The chemical problem at this site is to cover an exposed nonpolar surface while accommodating the charges around it. The target is the receiver domain of a signal transduction response regulator from Desulfobacterales, and its helices and loops present leucine, methionine, isoleucine and phenylalanine close to glutamate, aspartate and lysine.

Target sequence: MKKNKLRFLIVEDDEMIRIIHKDFLEELFPKCEIFEAENAAQGICQYFECSPNVILLDMMMPLMGGETFLDILEEGYSKKVLKYKPKIIVVTAIKDVKELMNIGKRFAVEAVISKPLVQSQLKALLEDWIE

The starting design is a 94-residue helical minibinder: MSEEEKYEKAVEELREELEELREEAKELLKEAREEGNEAKRELVNEYLQMLDAFDELRRYARGESDNLVAKIRKAFKTARKNFDKLVEKFKAAQ

Modelled complex:
């Protein structure tokens, strides 16, 4: 039985949060590849370059937010530029329930988690990928 | 003008616009360094990194529909507008 190698992309402008999320993923998936982006435009570039399976996406970033990231990925997928649909886990400080529900309906979004992200939440969401 | 010529023109216009803004941002970075304004310096550096990422995105848009190029340009315009607002906050604080 063969499993695809896990490739994660973390799109988050706060360096300390990126480090924390990376540590969670390395503990859960010791053999994974982890790519990072500090803004949405870099995130899109990393997606094209590295073809990640799972994306941890912050919706609230300076200059350009996660909504724009999702818009461009959705267009790229619809035009066959992106050949597969990643799993996107949104991790955000947004508190408004209606806004969070709308985010959950966006292209490729599998889950919406309020900051701070706890490792057990990632474990539960990704348990089918653990071993 | 053919669809292919319209596409190539749009991509080239984006490249030219990004280069001009990169040069302007480099001047703002020099100003921030001379002022000793670390927060402004960090903002301008982030903007420069974003401009570089947008420039690379046009590589992936090659051979794409005008819709993808238009979405990239719209995202860029939004980022530029947000940057201008944040820079104005530093000017207002002086």
């Amino acid at each position: 039985m063969k499993k695809n190698k896990l490739r994660f992309l973390i799109v988050e402008d706060d360096e300390m949060i990126r480090i924390i999320h990376k540590d969670f993923l390395e503990e859960l998936f010791p053999k994974c590849e982890i790519f990072e982006a500090e803004n949405a435009a870099q995130g899109i570039c990393q997606y094209f370059e590295c073809s990640p399976n799972v994306i941890l996406l912050d919706m609230m970033m300076p200059l350009m937010g996660g909504e724009t990231f999702l818009d461009i990925l959705e267009e790229g997928y619809s035009k066959k530029v992106l050949k597969y649909k990643p799993k996107i886990i949104v991790v955000t400080a947004i508190k408004d329930v209606k806004e969070l529900m709308n985010i959950g309906k966006r292209f490729a979004v599998e889950a919406v988690i309020s900051k701070p992200l706890v490792q057990s939440q990632l474990k539960a969401l990704l348990e089918d990928w653990i071993e | 003008m053919s669809e292919e010529e319209k596409y190539e023109k749009a991509v080239e216009e984006l490249r030219e616009e990004l280069e001009e803004l990169r040069e302007e941002a480099k001047e703002l970075l020099k100003e921030a360094r001379e002022e000793g304004n670390e927060a402004k310096r960090e903002l301008v550096n982030e903007y420069l990194q974003m401009l570089d990422a947008f420039d690379e995105l046009r590589r992936y848009a090659r051979g794409e529909s005008d819709n993808l190029v238009a979405k990239i340009r719209k995202a860029f315009k939004t980022a530029r507008k947000n940057f201008d607002k944040l820079v104005e906050k530093f000017k207002a604080a002086q």

Binder helix 2 runs from the target's P62–M64 loop to its C45, F48 and E49, while helix 3 reaches from the target's E75 and V81 back to the loop. All structures and outcomes here are computed, not measured. Each mutant is built on and compared with the baseline, the best design so far.

## Mutant 1: position 79

The substitution is A to K at position 79, in helix 3, where alanine rests against target L63. The mutant's predicted grip is looser than before, and it has no reliable pose. A long, charged side chain probably fits poorly beside this nonpolar loop. Alanine stays.

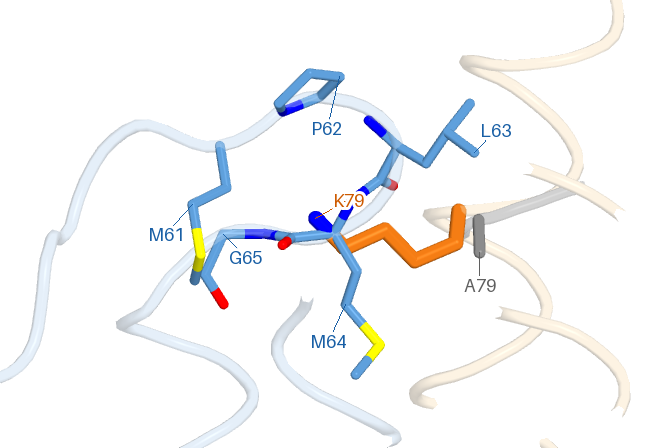
A to K at position 79, overlaid on the earlier pose near target P62, L63 and M64, with the old side chain gray, the new one orange and target residues blue. These views use one predicted model apiece and draw its polar contacts as dashes; the text counts only contacts that most of the models share.

## Mutant 2: position 75

Next is A to G at position 75, in helix 3, where alanine grazes target M64, T68 and I72. Modeling suggests that the binder retains its affinity. Glycine still brushes M64 and T68, so the methyl group seems to contribute little. The baseline is unchanged.

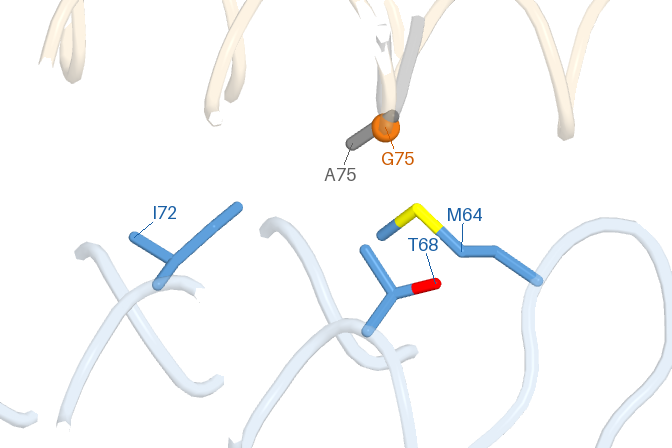
A to G at position 75, with target M64, T68 and I72.

## Mutant 3: position 68

L to R at position 68 replaces a helix 3 leucine lying against target E75 and V81. The predicted outcome is a decline in binding, with no dependable pose. Although arginine could in principle pair with E75, losing the nonpolar fit against V81 may cost more. Leucine stays.

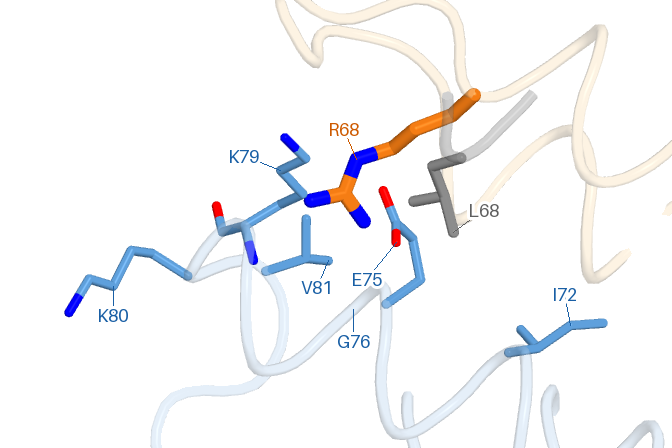
L to R at position 68, overlaid on the earlier pose near target E75, K79 and V81.

## Mutant 4: positions 46, 56 and 57

Helix 2 takes E to R at position 46, E to Q at position 56 and L to Y at position 57. Binder E46 touches target P62 and L63; binder E56 lies on target C45, near the like charge of E49; and binder L57 meets target I44, C45 and F48.

The model indicates impaired binding and cannot place the mutant with confidence. Tyrosine may be too large for the leucine's seat, but the effects cannot be separated. None is kept.

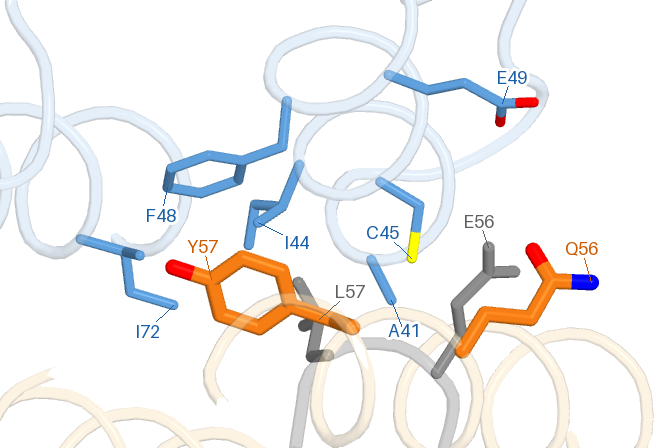
L to Y at position 57 and E to Q at position 56, with target I44, C45, F48 and E49.

## Mutant 5: position 71

In helix 3, K to I at position 71 replaces a lysine that leans on target E75. After this substitution, the predicted affinity is higher.

Isoleucine contacts target I72 as well as E75. Elsewhere, binder K74 forms a salt bridge with target E75, binder L68 trades that glutamate for target F48, and binder L43 reaches target L63. The benefit may come from removing the lysine and letting its neighbors settle, as much as from the added packing. This becomes the baseline.

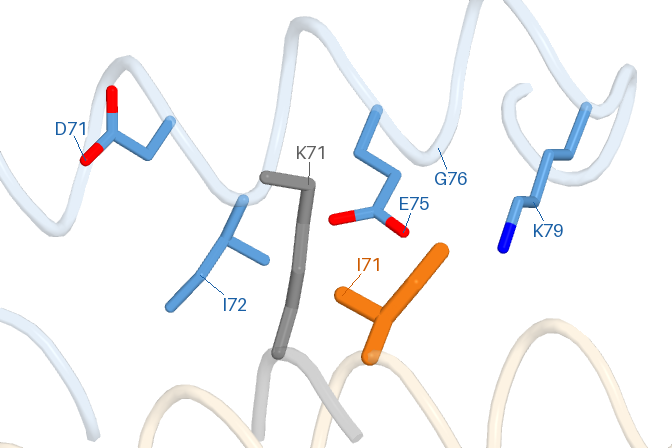
K to I at position 71, with target I72 and E75.

## Mutant 6: position 60

Y to E at position 60 replaces a helix 2 tyrosine that touched target F48 and E49 at the start but has no persistent contact in this baseline. In silico, affinity declines. The glutamate sits near target E49, and repulsion between the carboxylates is the likely cause. Tyrosine stays.

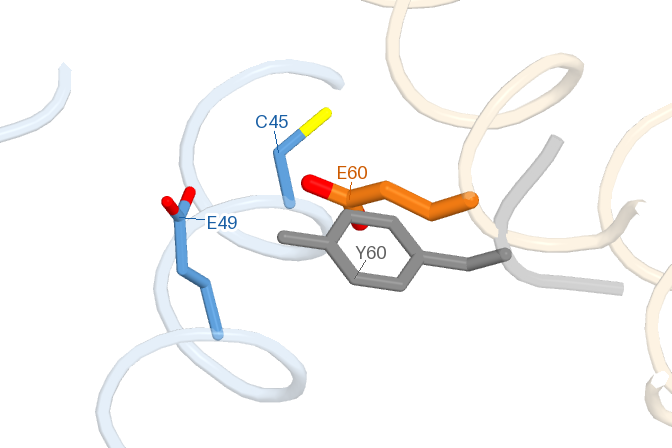
Y to E at position 60, with target C45 and E49.

## Mutant 7: positions 56, 74 and 79

This mutant combines E to R at position 56, K to R at position 74 and A to T at position 79. Binder E56 lies on target C45 near E49, binder K74 pairs with target E75, and binder A79 now contacts target M64. The predicted grip is tighter than before.

Binder R56 keeps the C45 contact and forms a salt bridge with target E49. Binder R74 preserves the pairing with E75, and T79 only skims target L63 and M64. Turning repulsion into attraction is a plausible source of the gain, though this mutant alone cannot establish it. All three enter the baseline.

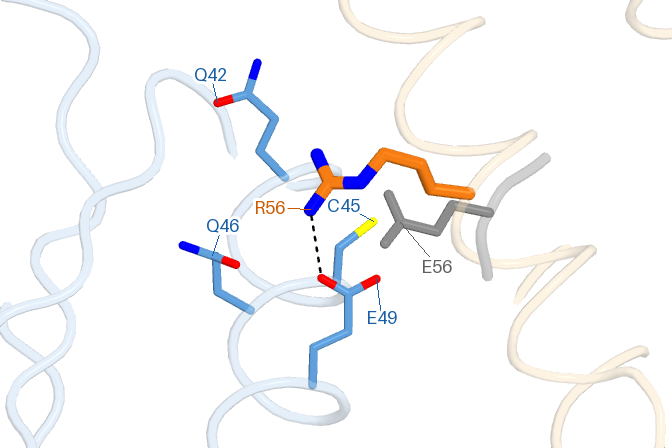
E to R at position 56, with target C45, Q46 and E49.

## Mutant 8: positions 53, 57 and 82

Here we have A to G at position 53, L to V at position 57 and N to A at position 82. Binder A53 sits on target A41 and Q42, binder L57 on target I44 and C45, and binder N82 packs against target L63 and hydrogen-bonds to its backbone.

Modeling suggests a large loss of affinity, and no trustworthy pose emerges. Each substitution trims an interface side chain, so lost packing, the missing hydrogen bond or a less stable helix could all contribute. The baseline stands.

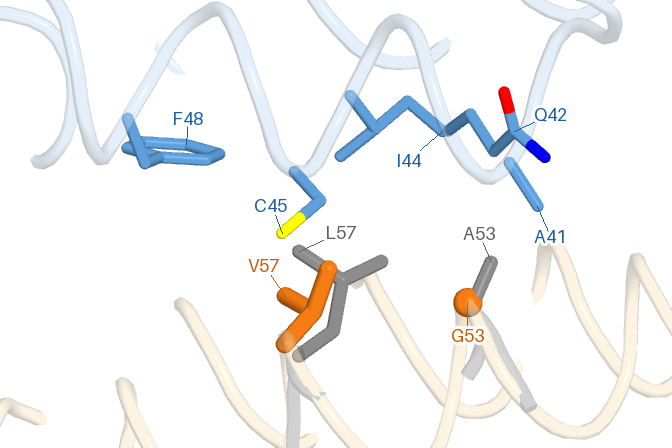
L to V at position 57 and A to G at position 53, with target A41, Q42, I44 and C45.

## Mutant 9: positions 47, 57 and 68

The substitutions are Y to R at position 47, L to I at position 57 and L to F at position 68. Binder Y47 covers target L63, binder L57 meets target I44 and C45, and binder L68 touches target F48 and V81.

The predicted outcome is a steep decline, again without a reliable pose. Charge beside L63 or altered shape at either leucine could be responsible. Every replacement of binder L57 so far has accompanied a loss, but never alone. All three are dropped.

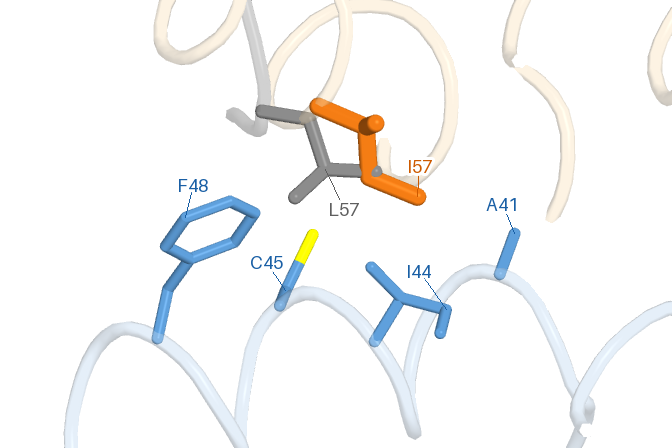
L to I at position 57, with target I44, C45 and F48.

## Mutant 10: positions 46, 49 and 71

This set is E to K at position 46, Q to V at position 49 and I to G at position 71. Binder E46 touches target L63, binder Q49 grazes target E38, N39 and Q42, and binder I71 rests on target I72 and E75. The model indicates essentially unaltered binding.

All three new residues make only glancing contacts, while binder F54 picks up target M64. Unless the other changes compensate, isoleucine's bulk is dispensable at 71, suggesting that the earlier gain owed much to removing lysine. The baseline is retained.

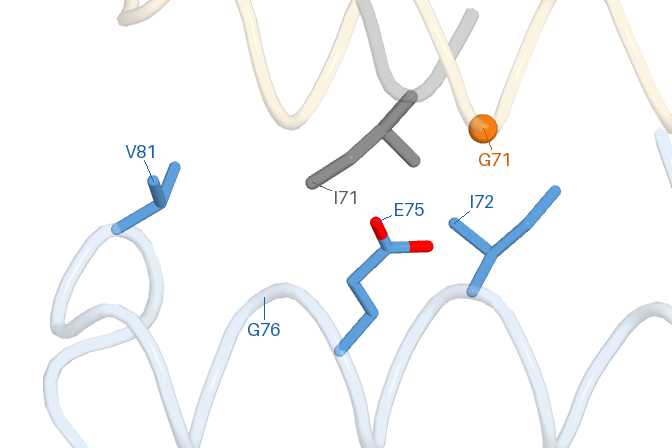
I to G at position 71, with target I72 and E75.

## Mutant 11: position 60

Y to I at position 60 replaces a tyrosine that now lies against target F48 and hydrogen-bonds to its backbone. After this substitution, the predicted affinity is much higher.

Isoleucine gives up the hydrogen bond but packs across target C45, F48 and E49. A compact, branched hydrocarbon probably fits this surface better than the long aromatic group, without glutamate's repulsion. It joins the baseline.

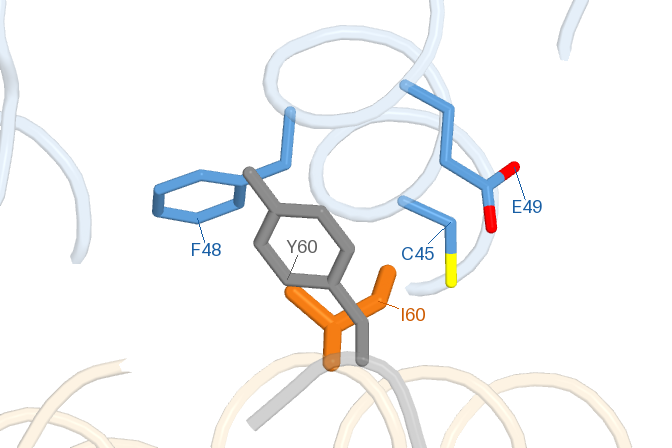
Y to I at position 60, with target C45, F48 and E49.

## Mutant 12: positions 43, 60 and 74

Now come L to M at position 43, I to A at position 60 and R to F at position 74. Binder L43 contacts target L63, binder I60 covers target C45, F48 and E49, and binder R74 pairs with target E75 while lying near target K79. In silico, affinity falls sharply.

Binder M43 hardly reaches L63, A60 has no lasting contact, and F74 packs on target I72 and E75 but cannot form a salt bridge. Lost packing at 60 would fit the previous result, though the other substitutions may share the blame. None is carried forward.

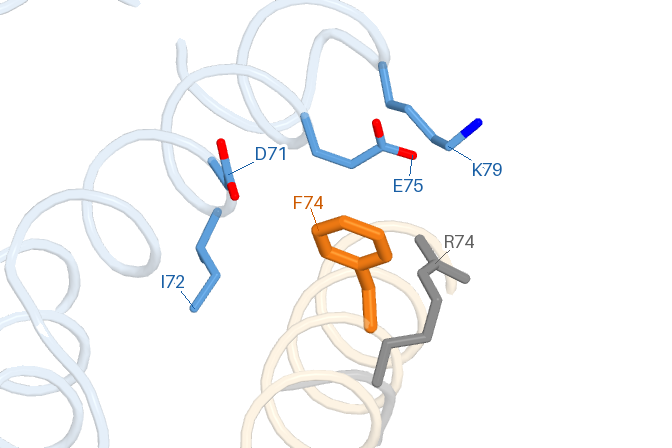
R to F at position 74, with target I72, E75 and K79.

## Mutant 13: position 56

R to E at position 56 restores the starting residue in place of the arginine that lies on target C45 and pairs with E49. The predicted grip is looser than before. Glutamate keeps the C45 contact but faces E49 with a like charge. This isolated reversal supports charge complementarity as a contributor in mutant 7. Arginine stays.

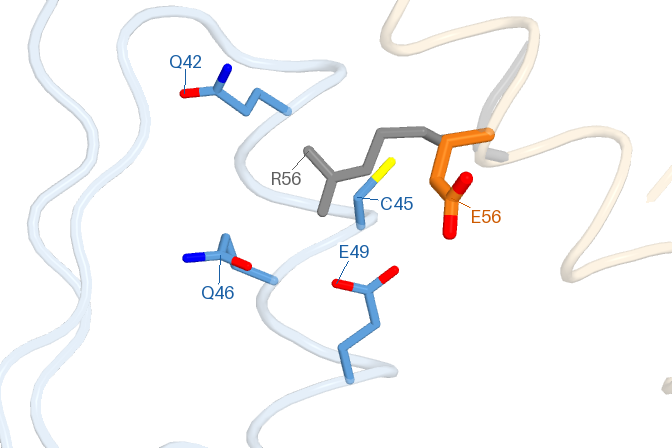
R to E at position 56, with target C45 and E49.

## Mutant 14: position 50

M to L at position 50 changes a helix 2 residue nestled against target N39, L63 and M64. Modeling suggests that the binder gains affinity. Leucine touches the same residues, so the contacts do not explain the gain; its lower flexibility may help. It enters the baseline.

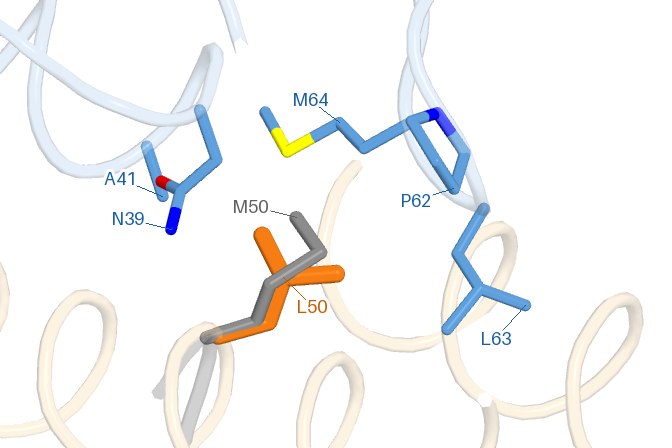
M to L at position 50, with target N39, L63 and M64.

## Mutant 15: positions 6, 47, 67 and 78

This mutant carries K to R at position 6, Y to M at position 47, N to E at position 67 and T to K at position 78. Binder Y47 touches target L63 and binder N67 touches target K79, while binder K6 and T78 have no consistent target contact. The predicted outcome is an improvement in binding.

Binder K78 now hydrogen-bonds to target T68 and forms a salt bridge with target D71. Binder M47 still covers L63, E67 brushes target K79 and V81, and R6 makes no steady contact. The new polar interactions are an attractive explanation, but no substitution is tested alone. All four are kept.

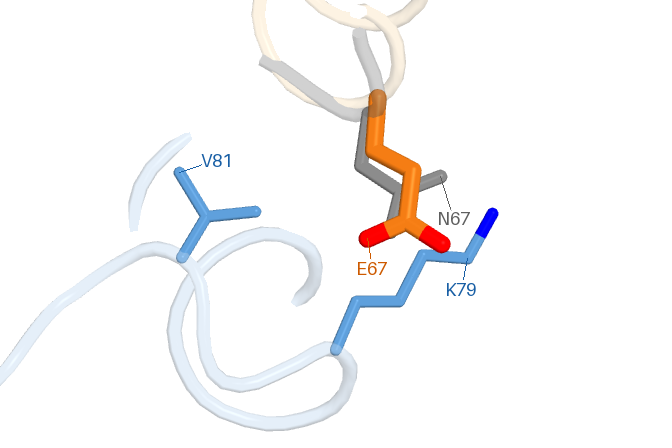
N to E at position 67, with target K79 and V81.

## Mutant 16: position 12

E to K at position 12 reverses a charge in helix 1, where the glutamate has no sustained target contact. The model indicates unaltered binding. Lysine is likewise out of contact, and a salt bridge appearing between binder E67 and target K79 brings no evident benefit. The baseline stands.

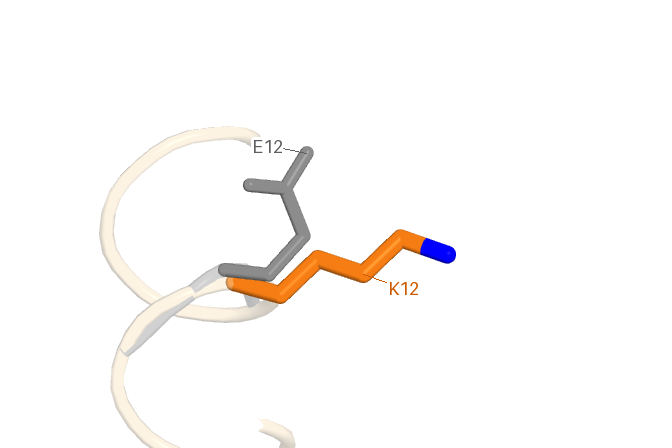
E to K at position 12, with no target residue close enough to draw.

## What the target wants

The best design is mutant 15, which has a confidently modeled interface and is predicted to bind far better than the start.

Final sequence: MSEEERYEKAVEELREELEELREEAKELLKEAREEGNEAKRELVNEMLQLLDAFDRLRRIARGESDELVAIIRRAFKKTRKNFDKLVEKFKAAQ

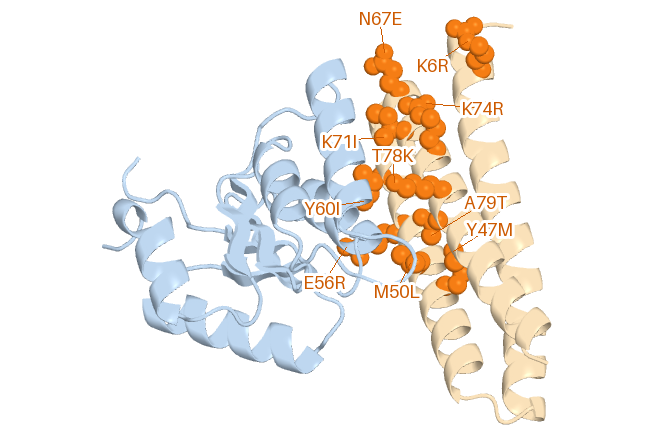
The final complex, with the target pale blue, the binder pale orange and side chains that differ from the start as orange spheres.

The predictions favor a nonpolar core fitted to three patches. Around target L63 and M64, binder L43, M47, L50, F54 and F83 supply packing and N82 bonds to the backbone, with leucine preferred to methionine at 50 and a small residue suiting 79. Along target A41 to F48 lie binder A53, L57 and I60; isoleucine at 60 gives the largest predicted gain from a single substitution, while the case for leucine at 57 rests on combined mutants. Toward target I72 and V81, the models favor leucine at binder 68 and an uncharged residue at 71.

At the rim, they favor positive binder residues facing target acids: R56 opposite E49 has direct support, whereas R74 opposite E75 and K78 opposite D71 are not tested alone. They disfavor glutamate at binder 56 or 60, long positive side chains at 68 or 79, and trimming several interface side chains at once at 53, 57 and 82.